Target, a polyketide cyclase/dehydrase/lipid transport protein from Pseudonocardiaceae: MRLSTDLAAAPEDVWRHVTSFAGINDELRPLLSMTVPPALRGRAALDAAAPAVPVRLGRSVLLLFGVLPVECDDIGLVEFEPPHRFLERSRMLTADVWEHERTVAPLPAGHCRVTDRVRFHARFPPAGLVLGWTVPRLFRHRHARLAARFGRSPAVS

Starting design, a 92-residue minibinder: NDEEEEDEEIFARIMKEFKKVLEKMLKNLSPSDKAFARKVKRLLKKDPKKGARLLQKASKTSNPDMRRAVPLISRMYIVRQLFKFFERARRR

Backbone model:
């Protein structure tokens, strides 16, 4: 899965938002929320002193509508290139491989492009069908939330 | 439209696979345990928070078939909520 959205905001502002759990949860709401891994409490975002990669950030629980645990995301960060790129490699209850790359690339007029690339391997066939259907729609929702927050940059064909 | 038809086919296929496994687990339950499982499923549709609390209680039962059925009931509910949420988003 690959998805891009052009935002009418500075790449640095978008990067700060999308690398914080508050920002991630703003993208996911109202459908899902993620708990902050215990090791990151008090630091709801990656700080300016980026950790040496690869690193395990810990376990986050995904909650449906803020109440029902639906997944556990054992978050790993394998590449971290602030202020414009990260590569997550995680393990989940339904997927033994979850890879998520996000880039925030500058555009003219101080705008930016957010690109998500996701690859996964489901642990069993029904999970594969659910993830294959859900993931593209979830990221479309996340990008719509970003666009609502930061504004869409004018489209260029 | 074509996307709506594809989504409905995928949803039906997913639910069919979960239903097959669930039916095998439920046939060994007593009538009262079957009724409780149906009550949990109903509440997850109408009042998700109350349904989720009952589902959590069901996972702590001593009945091993009920304990195995709880994750499947939860997954079926989750898939239904995801489908409903994204269907509403697509139609907007």
């Amino acid at each position: 899965m690959r998805l891009s959205t052009d935002l009418a905001a500075a790449p640095e502002d978008v990067w700060r938002h999308v690398t914080s759990f508050a920002g991630i949860n703003d993208e996911l709401r109202p459908l899902l929320s993620m708990t902050v891994p215990p090791a990151l409490r008090g630091r709801a975002a990656l700080d300016a002193a980026a950790p040496a990669v690869p690193v395990r950030l810990g376990r986050s629980v995904l909650l449906l509508f803020g109440v029902l645990p639906v997944e556990c995301d054992d978050i790993g960060l394998v590449e971290f290139e602030p202020p414009h790129r990260f590569l997550e490699r995680s393990r989940m209850l339904t997927a033994d491989v979850w890879e998520h790359e996000r880039t925030v690339a500058p555009l003219p007029a101080g705008h930016c492009r957010v690109t998500d690339r996701v690859r996964f391997h489901a642990r069993f066939p029904p999970a594969g069908l659910v993830l294959g259907w859900t993931v593209p729609r979830l990221f479309r929702h996340r990008h719509a939330r970003l666009a609502a927050r930061f504004g869409r940059s004018p489209a260029v064909s | 439209n074509d996307e709506e038809e594809e989504d409905e086919e995928i949803f039906a296929r997913i639910m069919k696979e979960f239903k097959k496994v669930l039916e095998k687990m439920l046939k060994n339950l007593s009538p009262s345990d079957k009724a409780f499982a149906r009550k949990v499923k109903r509440l997850l549709k109408k009042d998700p928070k109350k349904g989720a609390r009952l589902l959590q209680k069901a996972s702590k039962t001593s009945n091993p078939d009920m304990r195995r059925a709880v994750p499947l009931i939860s997954r079926m509910y989750i898939v239904r909520q995801l489908f409903k949420f994204f269907e509403r988003a697509r139609r907007r």

The site on the target is largely hydrophobic. Its helical part includes P126, L129, V130, W133, T134, R137, L138 and H141. Strands contribute L64, L68, P69 and V70, and loops add P30, L31, F65, T94 and F124. The starting binder meets this surface mainly through helices 1 and 4, with a small contribution from helix 3.

Every structure and every verdict on binding here comes from computation, not experiment. Each variant is made from the best design so far and compared with it, and all mutations are in the binder.

## Variant 1: positions 18, 49 and 85

The combination of F18Q, K49G and F85Y ranks worse than the starting design. Beforehand, F18 in helix 1 rests against target P126, K49 in helix 3 against target V67, and F85 in helix 4 against target P30, L31 and H141. The variant cannot be placed reliably on the target, so its contacts are unknown. Glutamine puts a polar group where a ring met proline, glycine tends to destabilize helices, and tyrosine adds a hydroxyl to a mostly nonpolar contact. Any of these could contribute.

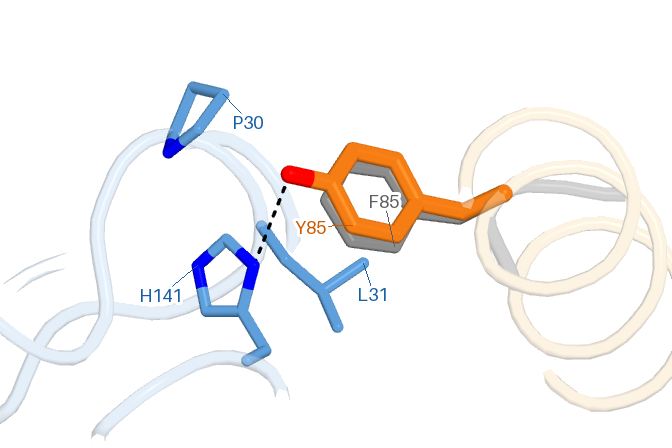
F85Y near target P30, L31 and H141, with the old side chain in gray, the new one in orange and the target's residues in blue. Each close-up shows one of several predicted models, with close polar atoms joined by dashes; a bond that most other predictions lack is treated as absent in the text.

## Variant 2: positions 52, 85 and 86

A52M, F85W and F86Y together rank far lower than the start. The small A52 lies against target L68, while F86, the neighbor of F85 on helix 4, is surrounded by target L31, W133, R137 and L138. Again no dependable binding mode emerges. All three side chains grow, so crowding is a possible cause, as is burial of the new hydroxyl at position 86.

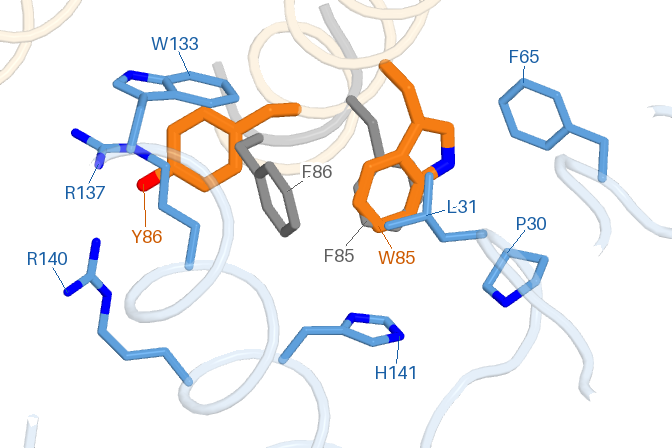
F86Y and F85W with target P30, L31, F65, W133, R137, R140 and H141.

## Variant 3: positions 7 and 86

With D7F and F86L, the design underperforms in silico by a wide margin. D7 in helix 1 lies against target W133, hydrogen-bonds to it and forms a salt bridge with target R137. Phenylalanine can make neither polar interaction. Leucine keeps position 86 hydrophobic but lacks the broad face of a ring. The modelled complex is too uncertain to show which loss matters more.

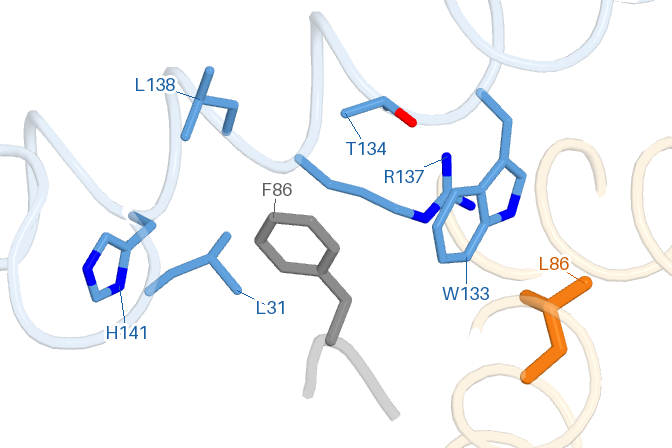
F86L, with the variant laid onto the earlier design's pose, among target L31, W133, T134, R137, L138 and H141.

## Variant 4: positions 7 and 17

D7N with E17A ranks better than the start. Asparagine is nearly the same shape as aspartate, and N7 keeps both the packing and the hydrogen bond with target W133. A hydrogen bond to target R137 replaces the salt bridge, so a negative charge appears unnecessary here. Farther along helix 1, E17 had no lasting contact, whereas A17 sits against target P126. A small, helix-favoring, nonpolar residue plausibly suits that proline better than a carboxylate does. Either mutation could account for the gain, and both are carried forward.

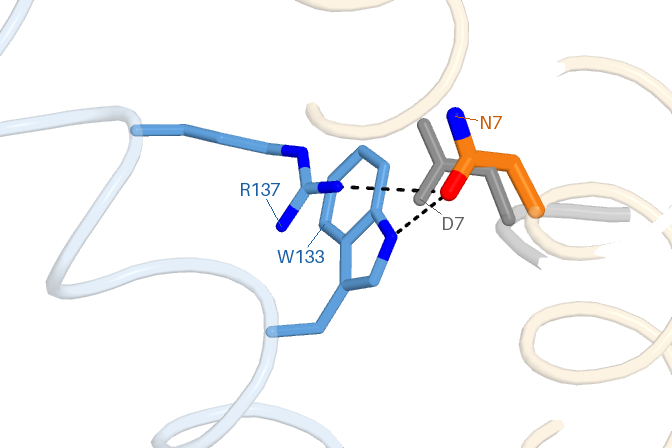
D7N beside target W133 and R137.

## Variant 5: positions 55, 79 and 86

The calculation strongly disfavors L55S, V79F and F86S. In the best design so far, L55 of helix 3 only grazes target L68, and V79 of helix 4 contacts target V130. The variant has no well-defined position on the target. Serine at 86 would leave the space among target L31, W133 and L138 largely empty, while phenylalanine at 79 may be too bulky. Three different replacements of F86 have now appeared in poor variants, which suggests that this ring matters, although none was tested alone.

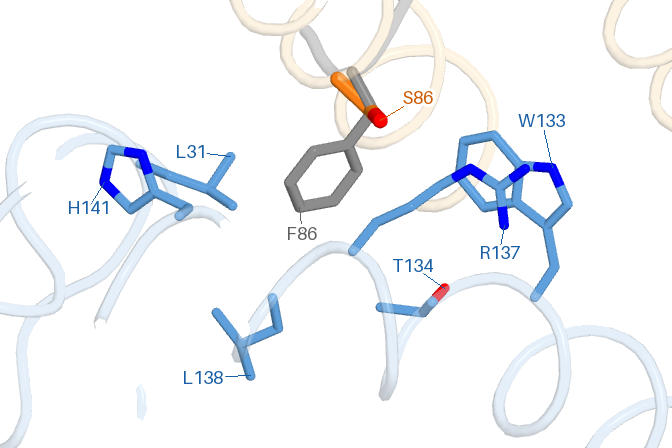
F86S with target L31, W133, T134, R137, L138 and H141.

## Variant 6: positions 74, 78 and 83

S74T, I78V and F83T, all in helix 4, are expected to reduce affinity sharply. Originally S74 lies at the edge of target L68, I78 covers target L68 and V70, and F83 leans on target W133. No trustworthy complex is predicted for the variant. The mutations at 78 and 83 remove hydrophobic surface, and all three new residues are β-branched, a shape that helices accommodate relatively poorly. Both packing and helix stability may therefore suffer.

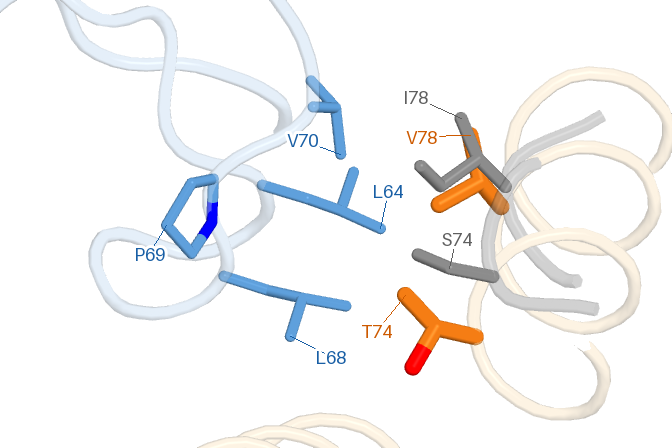
I78V and S74T near target L64, L68, P69 and V70.

## Variant 7: positions 52, 82 and 85

A design carrying A52R, L82I and F85W outperforms the best design so far in silico. W85 keeps the contacts of phenylalanine with target P30, L31 and H141, and its larger ring system also reaches target F65. The other positions contribute less to the interface: I82 gives up leucine's contact with target L31 and only brushes L64 and T134, and R52 loses alanine's marginal contact with target L68.

The wider reach of tryptophan is the most visible explanation, though it is not isolated. Its presence here also shows that F85W can be accommodated, pointing to its companions or their combination in variant 2. All three mutations are kept.

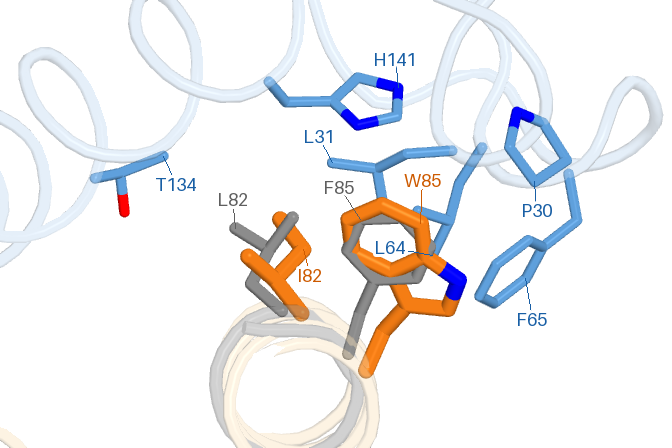
F85W and L82I with target P30, L31, L64, F65, T134 and H141.

## Variant 8: positions 1, 75 and 83

N1S, R75Y and F83Y rank much worse. Position 1 stays clear of the target, and Y83 contacts target W133 as F83 did. The conspicuous change is in helix 4, where R75 had donated a hydrogen bond to the backbone of target V70. Y75 instead lies against target T94 and V130. The result suggests that this new packing is poor compensation for a directional bond to the strand.

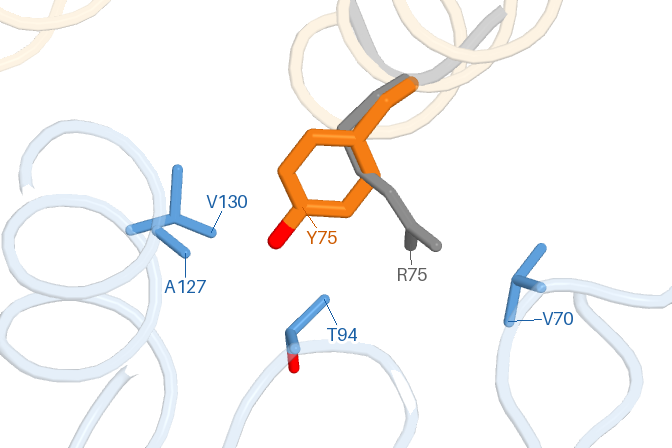
R75Y among target V70, T94, A127 and V130.

## Variant 9: positions 77, 83 and 89

The calculation favors Y77F, F83Y and A89Q, all in helix 4. Y77 had only a glancing contact with target L68, while F77 settles against it, as might be expected when a ring beside leucine loses its hydroxyl. Y83 preserves the aromatic contact with target W133, and position 89 has no persistent target contact either way. The individual contributions cannot be separated, but F83Y is evidently tolerated, which strengthens the case against R75Y in variant 8. This becomes the best design so far.

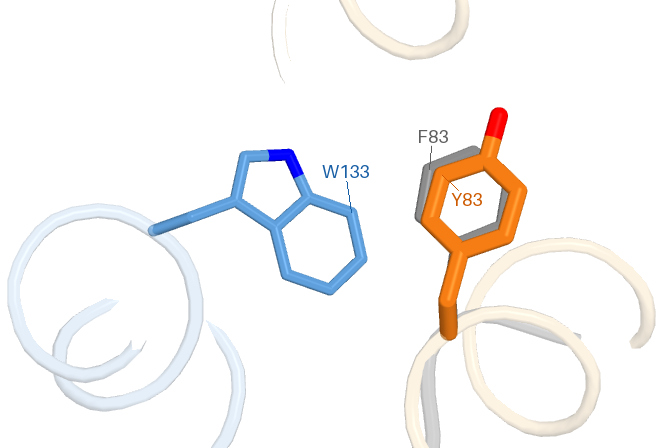
F83Y against target W133.

## Variant 10: positions 64 and 75

P64K paired with R75Y ranks far lower. Binder position 64, in helix 4, is away from the target before and after. Y75 contacts target T94, F124 and V130, but the hydrogen bond to the V70 backbone is again missing. Replacing proline could affect the fold, yet the same loss with different companions implicates R75Y. Touching more of the target does not necessarily improve a design.

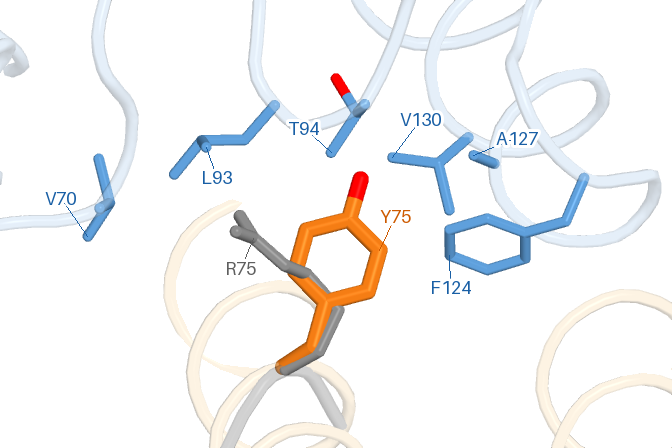
R75Y with target V70, L93, T94, F124, A127 and V130.

## Variant 11: positions 9 and 58

E9R and A58L leave the ranking essentially unchanged. Neither position 9 in helix 1 nor position 58 in helix 3 engages the target, with the old or the new residue. That probably explains why a charge reversal and added hydrophobic bulk have so little net effect. The mutations are not retained.

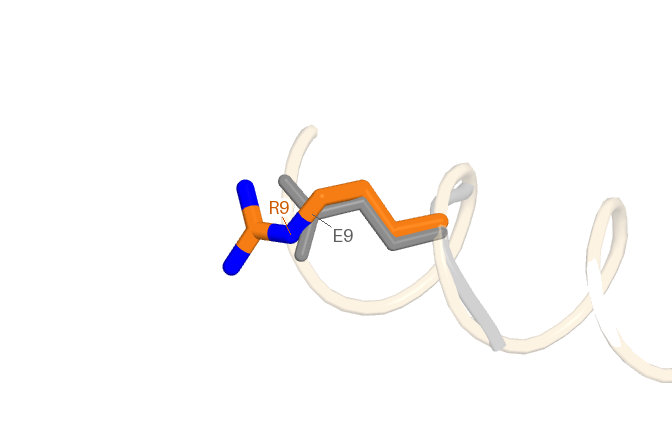
E9R, with no target residue close enough to be drawn.

## Variant 12: positions 21, 68 and 75

V21F, R68K and R75Y are heavily disfavored by the calculation. V21 in helix 1 had just reached target P126, and binder R68 in helix 4 had no stable target contact. The variant's placement is too uncertain for new contacts to be assigned. Removing the R75 hydrogen bond is again a likely liability, and the much larger residue at 21 may add to it.

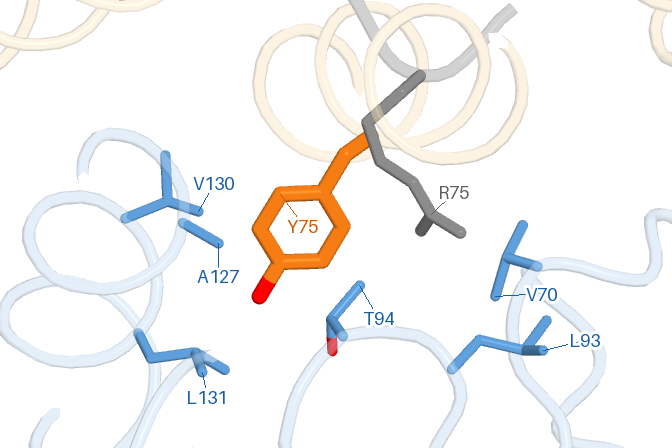
R75Y near target V70, L93, T94, A127, V130 and L131.

## Variant 13: positions 14, 18 and 79

Together, I14F, F18L and V79I are expected to reduce affinity substantially. F14 keeps isoleucine's contacts with target L129 and V130 and extends to P126. However, L18 loses the hold that F18 had on target P126 and V130, and I79 meets V130 only faintly.

The binder also shifts. Its I10 gains contact with target L129, and its R52 meets target L68 and hydrogen-bonds to the V67 backbone. Meanwhile, N7 loses its packing on target W133 and its hydrogen bonds to W133 and R137. Redistributing hydrophobic bulk thus seems to disturb the fit even at residues that were not mutated.

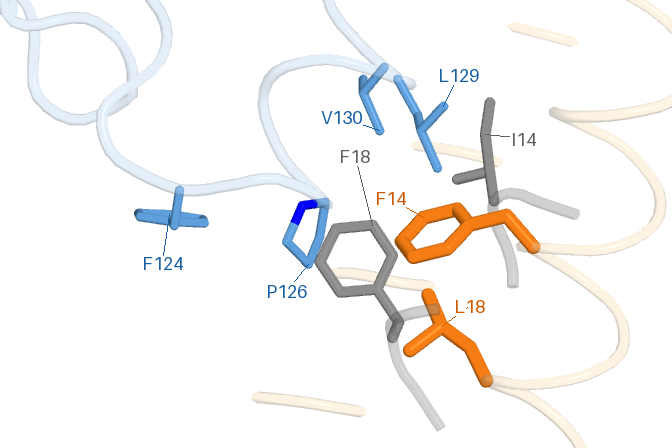
I14F and F18L with target F124, P126, L129 and V130.

## Variant 14: positions 3, 10 and 75

The set E3M, I10L and R75E underperforms badly in silico. In helix 1, E3 is by now only marginally in contact with target R137, while I10 rests on target W133. The prediction yields no credible arrangement of the two proteins. Glutamate cannot take over arginine's role as a hydrogen-bond donor to the target V70 backbone, which makes R75E the leading suspect, though the altered shape at 10 may also matter.

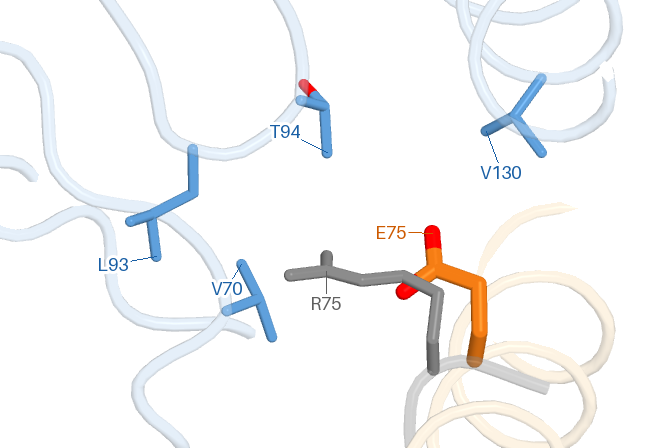
R75E near target V70, L93, T94 and V130.

## Variant 15: positions 13, 25 and 62

R13K, M25A and S62K rank higher than the best design so far. In helix 1, R13 had only skimmed target L129, whereas K13 lies against it, presumably through the hydrocarbon part of its side chain. Position 25 in the same helix and position 62 in a loop make no lasting target contact, so any effect they have is not explained by the contacts. All three mutations are carried forward.

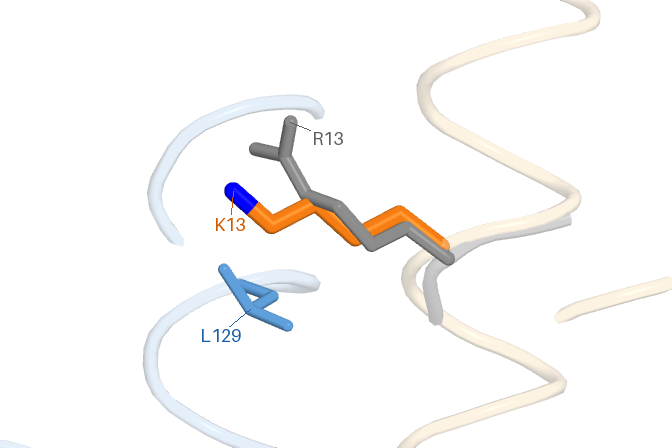
R13K beside target L129.

## Variant 16: positions 21, 32 and 73

V21F, S32K and I73V rank far worse. V21 now sits against target P126, and F21 spreads over target F124, P125 and P126. Positions 32 in helix 2 and 73 in helix 4 remain out of contact. The contacts alone do not explain the decline. V21F also appeared in variant 12, so the ring may be too large here, but changes within the binder's own fold cannot be excluded.

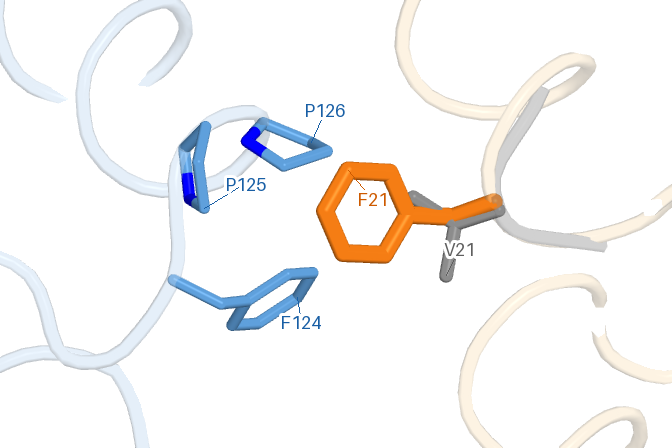
V21F against target F124, P125 and P126.

## The final design

The best design overall is variant 15, which ranks far better than the start and has a confidently predicted interface. It carries D7N, R13K, E17A, M25A, A52R, S62K, Y77F, L82I, F83Y, F85W and A89Q.

Final sequence: NDEEEENEEIFAKIMKAFKKVLEKALKNLSPSDKAFARKVKRLLKKDPKKGRRLLQKASKTKNPDMRRAVPLISRMFIVRQIYKWFERQRRR

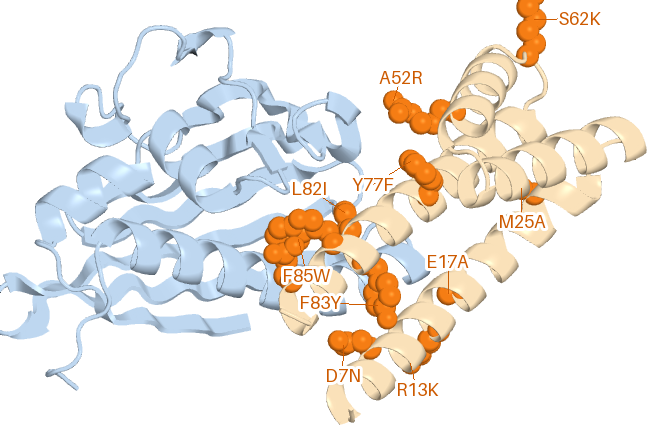
The whole final complex, with the target in pale blue, the binder in pale orange and the side chains that differ from the start as orange spheres.

## What this target wants from a binder

The predictions favor two helices that present closely fitted nonpolar side chains, secured by hydrogen bonds. On binder helix 1, they favor asparagine at 7, bonding to target W133 and R137, and isoleucine at 10 against W133. The binder's K13, I14, A17, F18 and V21 cover the target's F124, P126, L129 and V130, with a ring preferred at 18 and smaller residues at 14, 17 and 21.

On helix 4, they favor arginine at 75 for its bond to the target V70 backbone, and the aliphatic I78 and V79 against target V70 and V130. Aromatic residues complete the interface: tyrosine or phenylalanine at 83 against target W133, tryptophan at 85 across P30, L31, F65 and H141, and phenylalanine at 86 among L31, W133, R137 and L138. Binder F77 and I82 arrive in improved variants but are not among the final design's steady contacts.

The calculations argue most consistently against replacing R75 or F86. Variants that enlarge positions 14, 21 or 79, or remove the ring at 18 or 83, are also disfavored. Because mutations were always tested in groups, these preferences are inferences, and they are firmest where the same result recurs with different companions.